The target, a phosphorelay intermediate protein from Dikarya, has the sequence: MTTLESLPEDVIDIEVFGQLLEMDEEDEREFSQSLVWNYFEQAESTFASMDTALAEKNLQELSTLGHFLKGSSAAVGVIKVRDSCEAMQHYGKQFDADADSPIDEETALSKLTQRLSSVKEEYREAEKVLRTFFGA

The starting binder, a nanobody of 120 residues, has the sequence: QVQLQESGGGLVQAGGSLRLSCAASGSIFGYFLRGWYRQAPGKQRELVAAIFNGGNTHYANSVKGRFTISRDNAANTVYLQMNSLKPEDTAVYYCNVGDFPFLPENGGYWGQGTQVTVSS

This is the structural model for those sequences.
């Protein structure tokens, strides 16, 4: 059984993810694995919706989808996706939280386009780590 | 804001059946997890059954094969069918809806509970 401490701490929040594992019955990982597999399904569906919203230049929908995936990623402990989705949530509201400044629509769409590409890579990294952890 | 109300509890003899309902005042479709939890006197609240947003289900080992969780999204309602009830199933049963049921700062919602008492 892969240990919690073997997970890369820059990818998975060990404290949060460990709390998920505590919901499992003794010496089992069935519930935590079901939670994580449902997260994968929701994340992939959300990325598809983000692609559509971006093609439609729908900033409000992108902000909503970013907020949703940020929450789900935080619950599982997927750090980079959580942080990228938070940035995307703010870009969809025409705000750059890192620069602490408003941005116009063209800049927001540009930043969303770049961030959507990178968050998918961050997701694939986390997915690989978690699938290995559960032995799938 | 969502408000949850459980119903269907009561007194039943061992081997009997009950069906619990959890009616929501607002849409619960977008939440990651919906579930039934129970708390027996002097024990911690424990997960009994869960249904995920995609429709997959999970059951505690103690109730597998006896309990079935289901949902009616149009009615904003979650159900728990409880068959072959045992005295150890005696507890207050709580409905929960939330993204993060073990992270209360993330705004999960709980019903007030319905008592299930199973006599031998």
């Amino acid at each position: 059984m892969t240990t919690l401490e073997s997970l890369p701490e820059d990818v998975i929040d060990i404290e949060v993810f460990g709390q998920l594992l505590e919901m499992d019955e003794e010496d089992e990982r069935e519930f935590s694995q079901s939670l994580v597999w449902n997260y994968f399904e929701q994340a992939e569906s959300t990325f598809a919706s983000m692609d559509t919203a971006l093609a439609e230049k729908n900033l409000q929908e992108l902000s909503t989808l970013g907020h949703f995936l940020k929450g789900s990623s935080a619950a599982v402990g997927v750090i980079k996706v959580r942080d990228s989705c938070e940035a995307m949530q703010h870009y969809g509201k025409q705000f750059d939280a890192d620069a602490d400044s408003p941005i116009d629509e063209e800049t927001a769409l540009s930043k969303l386009t770049q961030r959507l590409s990178s968050v998918k890579e961050e997701y694939r990294e986390a997915e690989k780590v978690l699938r290995t952890f559960f032995g799938a | 804001q969502v408000q949850l109300q459980e119903s269907g509890g009561g007194l039943v003899q061992a081997g009997g059946s009950l069906r619990l309902s959890c009616a929501a005042s607002g849409s619960i479709f977008g939440y990651f997890l919906r579930g039934w939890y129970r708390q027996a006197p002097g024990k911690q609240r424990e997960l009994v059954a869960a249904i995920f947003n995609g429709g997959n289900t999970h059951y505690a080992n103690s109730v597998k094969g006896r309990f079935t969780i289901s949902r009616d999204n149009a009615a904003n309602t979650v159900y728990l069918q409880m068959n072959s009830l045992k005295p150890e199933d005696t507890a207050v049963y709580y409905c929960n809806v939330g993204d993060f049921p073990f992270l209360p700062e993330n705004g999960g919602y709980w019903g007030q509970g319905t008592q299930v008492t199973v006599s031998s």

The site is mostly helical, with the target's hydrophobic M23, F31 and L35 lying between its acidic E25, E28 and E30 and its N38, Q42, S72 and A75. The nanobody, numbered sequentially rather than by an antibody scheme, covers it with F32 from CDR1, F52 and H58 from CDR2, and F100 and F102 from CDR3. Its framework adds L47, N61 and K64. All structures and binding effects described here come from computation, not experiment. Each step makes one or more swaps in the incumbent, the best design so far.

The first step pairs N56D with H58Y and outperforms the starting design in silico, so both swaps are carried forward. Tyrosine lies against target E30 and F31 as histidine did, but offers a larger ring. Aspartate rests on target N38, which asparagine only grazed, although it brings a negative charge near target E41. Closer packing may outweigh that repulsion, but neither swap can be credited alone.

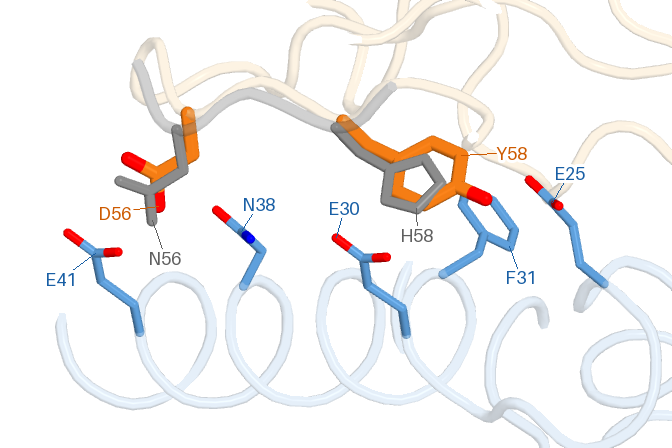
H58Y and N56D beside target E25, E30, F31, N38 and E41, with old side chains gray, new ones orange and target residues blue. In every panel, a dashed line is a polar contact in that particular model; the text follows the consensus of the predictions, so the two can differ.

With G30N and F32P, the design underperforms the incumbent by a wide margin in silico. Binder F32 lay across target L35, N38, Y39 and Q42, whereas proline merely brushes Q42. Position 30 loses only a faint contact with target F68, so the missing aromatic ring is the likelier cause.

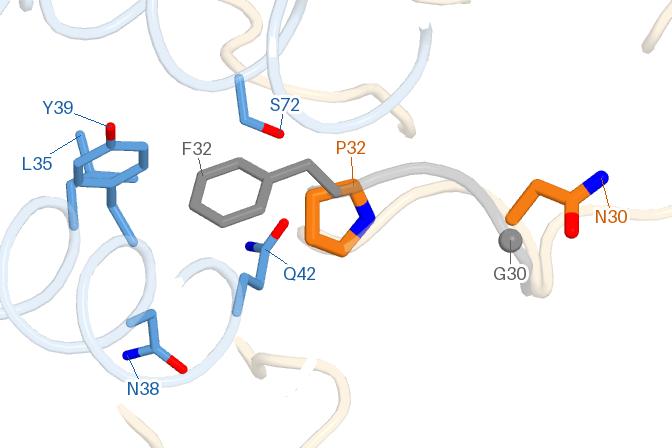
F32P and G30N with target L35, N38, Y39, Q42 and S72.

P101R with L103E performs on a par with the incumbent and is not kept. Arginine trades proline's contact with target L35 for packing on Q19 and A75 and hydrogen bonds to the backbone of A74 and A75. Glutamate loses leucine's light touch on target Q19. Other contacts rearrange, and gains and losses appear to cancel.

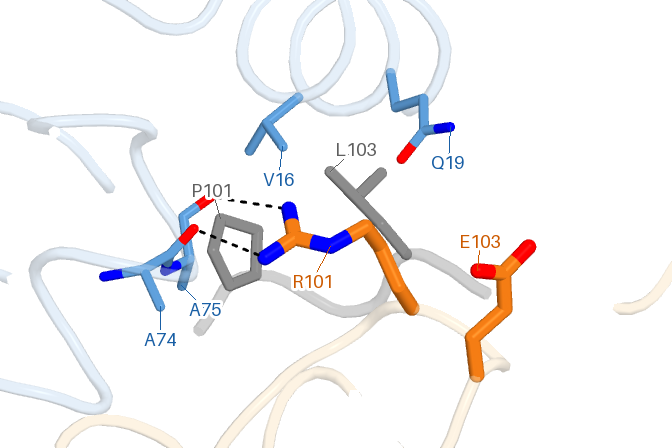
P101R and L103E near target V16, Q19, A74 and A75, with the old binder overlaid on the new pose.

The combination of G30S, L33E and Y58F underperforms in silico. The pose shifts, and the ring at binder position 58 keeps target F31 but leaves E30 for M23, while binder N61 loses its hydrogen bond to target E28. Serine stays peripheral, and glutamate gives up leucine's slight contact with target F31. Either the lost hydroxyl or a new charge near a hydrophobic patch could be responsible.

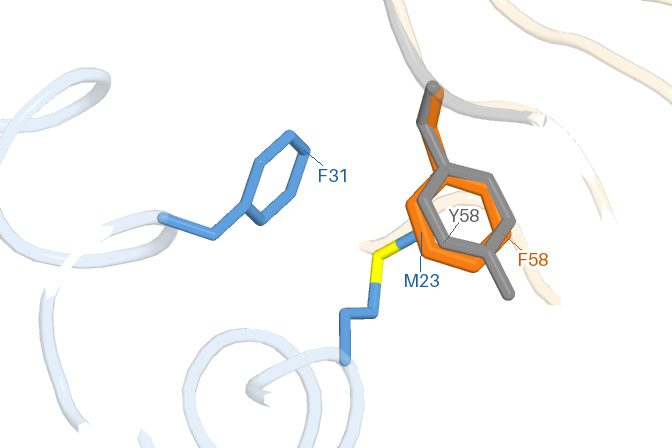
Y58F beside target M23 and F31, with the old binder overlaid on the new pose.

Y58S and L103V together underperform severely. The model cannot place this binder reliably, so there are no new contacts to read. Binder Y58 had covered target E30 and F31 while L103 hardly reached target Q19, which suggests that shrinking the tyrosine is the costlier swap.

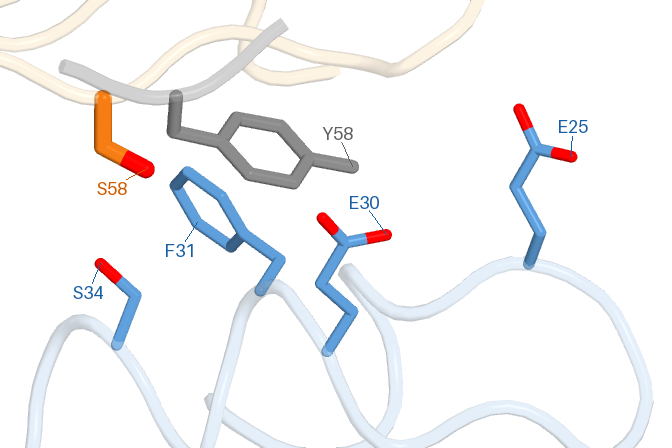
Y58S with target E25, E30, F31 and S34.

The next step combines N53A, Y58I and F100Y, and it too greatly underperforms in silico. Again no dependable pose emerges. The replaced asparagine only grazed target Q42, but isoleucine removes the ring that met target E30 and F31, and the new tyrosine adds a hydroxyl near the nonpolar target A75. Their effects cannot be separated.

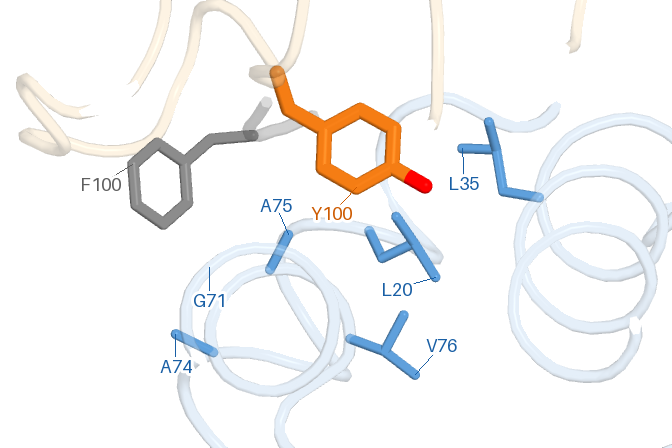
F100Y among target L20, L35, G71, A74, A75 and V76.

A design carrying F32I, F100Q and P101M underperforms the incumbent. In a shifted pose, isoleucine retains only target Q42 from the broad footprint of phenylalanine. Binder position 100 moves from target A75 to G71, and position 101 from target L35 to S72. Binder F102 also releases target M23, so poorer hydrophobic coverage is a plausible explanation.

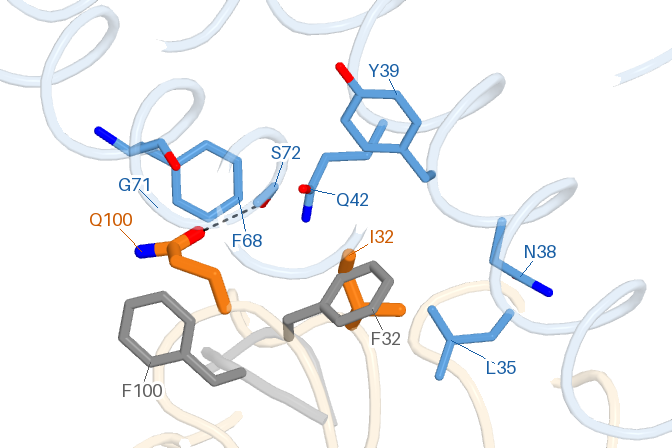
F32I and F100Q with target L35, N38, Y39, Q42, F68, G71 and S72.

F100L, made alone, outperforms the incumbent in silico and is retained. Phenylalanine rested only on target A75, whereas leucine keeps that contact and also reaches target M23, F31 and L35. Here the gain belongs to a single swap. A smaller, branched side chain probably settles among these hydrophobic residues more easily than a flat, rigid ring.

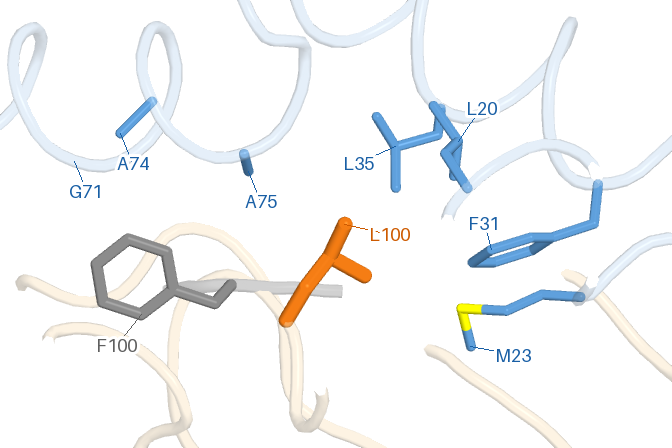
F100L among target L20, M23, F31, L35, G71, A74 and A75.

G98A, P101E and N106G jointly outperform the new incumbent, and all three are adopted. Binder position 101, by now out of contact, meets target G71 as a glutamate, while neither A98 nor G106 holds the target. The pose shifts: binder L33 and F52 gain target F31, L100 gains target Y39, and F32 relinquishes target Y39, Q42 and S72. The benefit may come from a reshaped CDR3 reseating the nanobody.

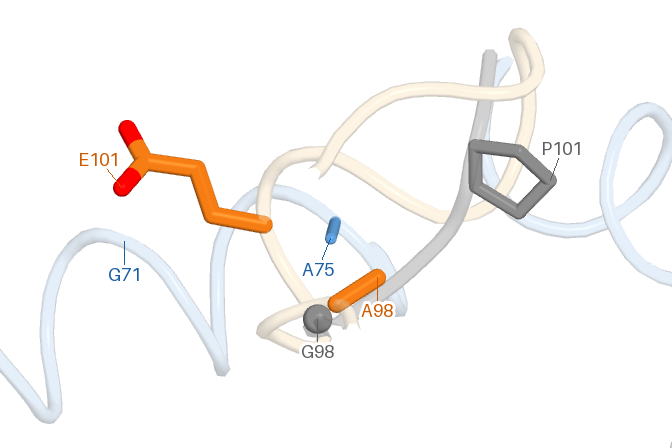
P101E and G98A near target G71 and A75, with the old binder overlaid on the new pose.

Adding F102Q and P104V gives a design that outperforms in silico and becomes the incumbent. Binder position 102 has no stable contact before or after, and valine sits on target A75 where proline touched L20. Binder L103 now lies against target M23 and L35, although L100 gives up target L35 and V76, and F52 gives up target F31. Removing proline may free the loop to bring L103 into the interface.

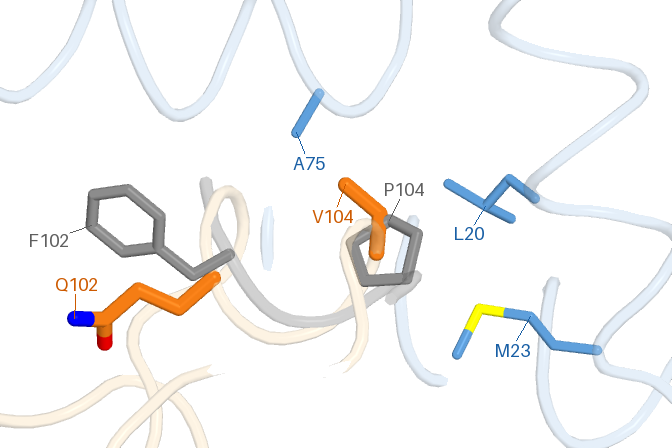
P104V and F102Q with target L20, M23 and A75.

I28L and Y31A leave computed performance essentially level, and the incumbent stands. Neither CDR1 position engages the target in either form, which probably explains the tolerance. Binder F52 regains target F31 and L100 regains target L35, without evident benefit.

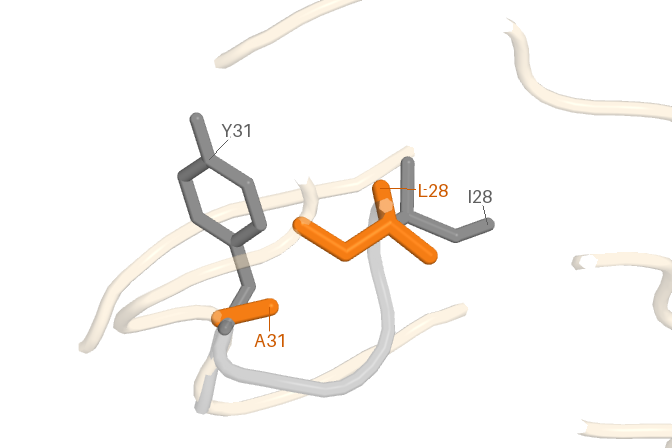
I28L and Y31A, with no target residue near enough to be drawn.

Paired instead with D99T, I28L again matches the incumbent in silico and is set aside. Old and new side chains alike make no lasting contact with the target. The charge at binder position 99 therefore seems dispensable.

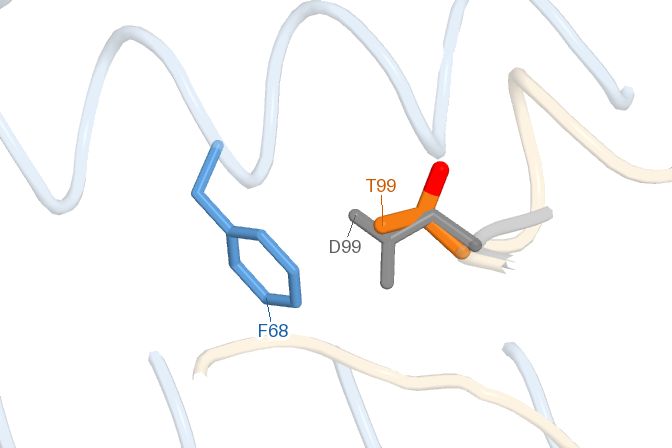
D99T with target F68.

F32L with Y58R underperforms heavily. Leucine holds target N38 but no longer reaches L35. Arginine still lies along target E30 and F31, yet loses the hydrogen bond that the incumbent's tyrosine now makes to target E25, and it forms no salt bridge in return. A positive charge near the acidic patch apparently cannot make up for replacing both rings.

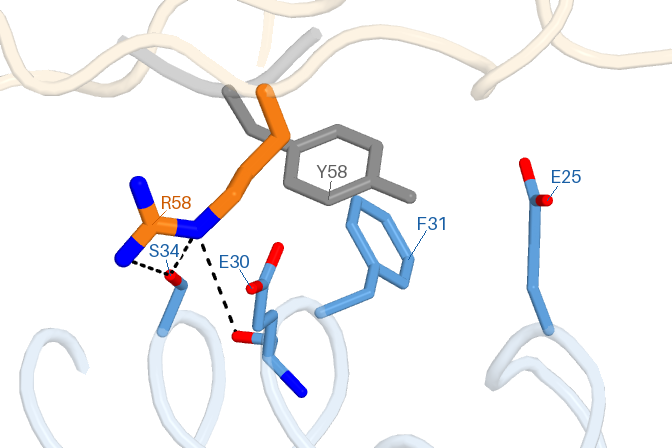
Y58R beside target E25, E30, F31 and S34.

The step that introduces G54L and L103G also underperforms by a large margin in silico. The new leucine leans on target E41, which glycine scarcely touched, but binder position 103 loses its hold on target M23 and L35. This position accepted glutamate while it was peripheral, so its importance seems to have grown with the remodelled CDR3. Added bulk at position 54 may also do harm.

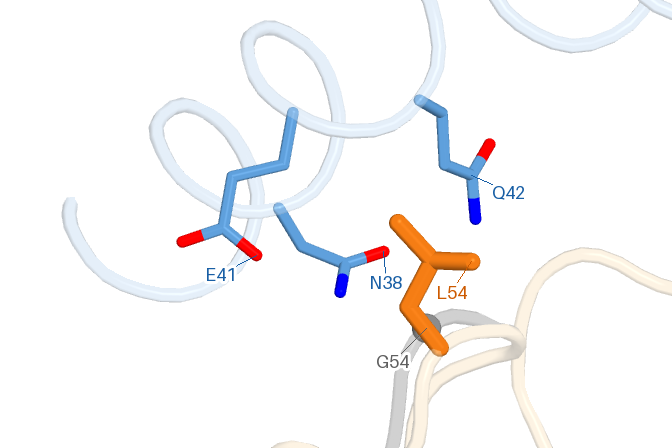
G54L near target N38, E41 and Q42, with the old binder overlaid on the new pose.

When F32R accompanies E101D, the design strongly underperforms. Arginine abandons target L35 and N38 for Q42 and F68, and the shorter aspartate only skims target G71 and A75. As the pose shifts, binder L100 loses target Y39 and S72, and V104 loses target A75. A charged chain is probably a poor substitute for a ring over target L35.

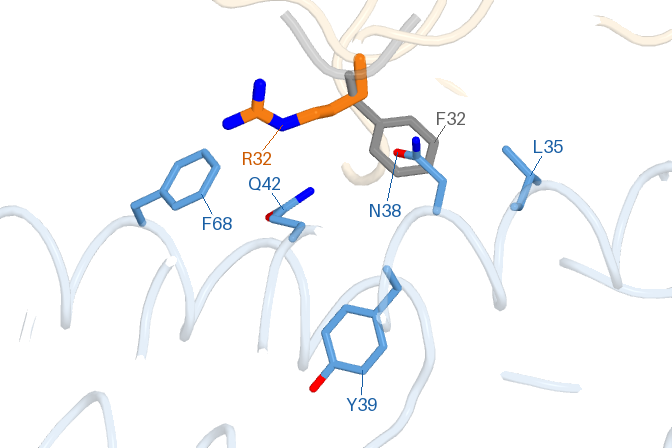
F32R with target L35, N38, Y39, Q42 and F68.

Y58H and L100F restore two starting residues, and the result underperforms greatly in silico. Histidine keeps target E30 and F31 but lacks the hydrogen bond to E25. Phenylalanine spreads over target L20, L35, Y39, A75 and V76, while binder V104 loses A75. The ring may crowd its neighbour, a reminder that wider contact need not mean a better fit.

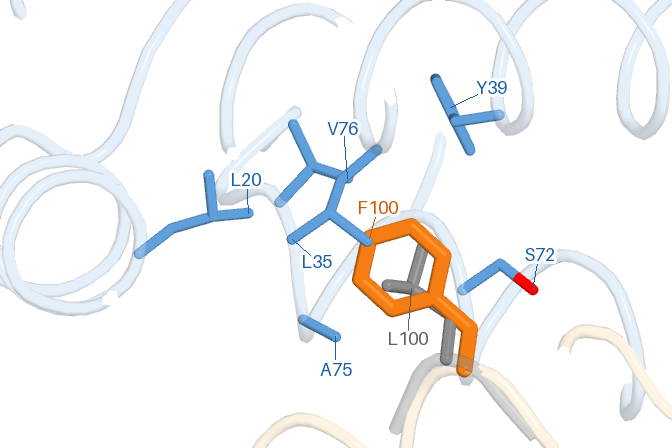
L100F among target L20, L35, Y39, S72, A75 and V76.

The pair F32Y and F52L underperforms the incumbent. Tyrosine makes no stable contact, and leucine keeps target S34 and N38, so both positions let go of target L35. Binder Y31 picks up target Q42 and F68, including a backbone hydrogen bond with Q42, but this seems insufficient compensation.

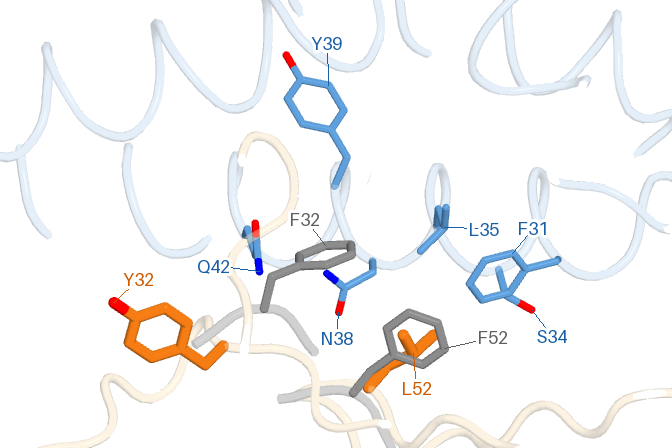
F52L and F32Y with target F31, S34, L35, N38, Y39 and Q42.

Combining F52I with L103F yields a design that underperforms sharply in silico. Isoleucine retains target S34 but loses L35 and N38, whereas the new phenylalanine preserves target M23 and L35 and adds F31. Binder L33 also loses target F31, and Y58 loses target E30. The contacts point to position 52, though a cost from the larger residue at 103 cannot be excluded.

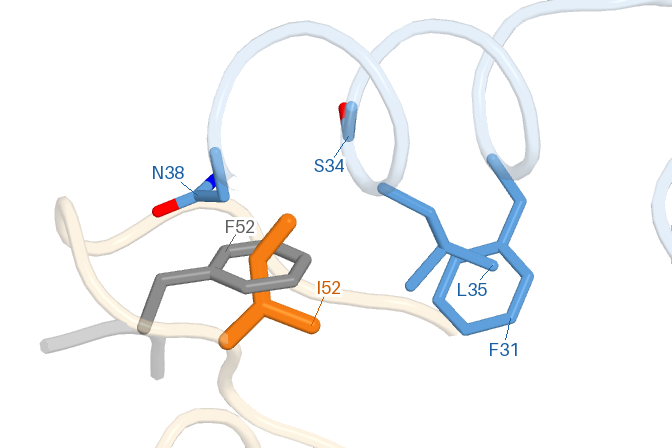
F52I beside target F31, S34, L35 and N38.

The best design overall carries N56D, H58Y, G98A, F100L, P101E, F102Q, P104V and N106G. It far outperforms the start in silico, and its interface is predicted with confidence.

Its sequence is: QVQLQESGGGLVQAGGSLRLSCAASGSIFGYFLRGWYRQAPGKQRELVAAIFNGGDTYYANSVKGRFTISRDNAANTVYLQMNSLKPEDTAVYYCNVADLEQLVEGGGYWGQGTQVTVSS

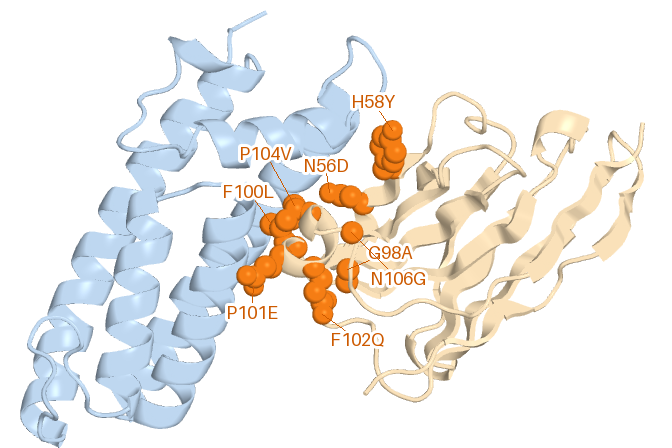
The whole final complex, with the target pale blue, the binder pale orange and side chains that differ from the start as orange spheres.

Against this target, the predictions favor hydrophobic cover for M23, F31 and L35, with polar partners at the acidic edge. On the binder, this means phenylalanine at 32 and 52 over target L35 and N38, and tyrosine at 58 to lie on target F31 and hydrogen bond to E25. Binder L33 and L47 also meet target F31, N61 hydrogen bonds to target E25 and E28, and K64 forms a salt bridge with target E30, although the framework positions were never varied. In CDR3, the predictions favor aliphatic residues of moderate size: L100 against target Y39 and S72, L103 against target M23 and L35, and V104 against target A75. Binder E101 sits alongside on target G71, while positions 28, 31 and 99 appear tolerant.

The predictions argue against replacing the binder's rings at 32, 52 or 58, even with close relatives, against returning a ring to 100, and against stripping the side chain from 103. Only the preference for leucine over phenylalanine at 100 rests on an isolated swap, and the others are inferred from swaps made together.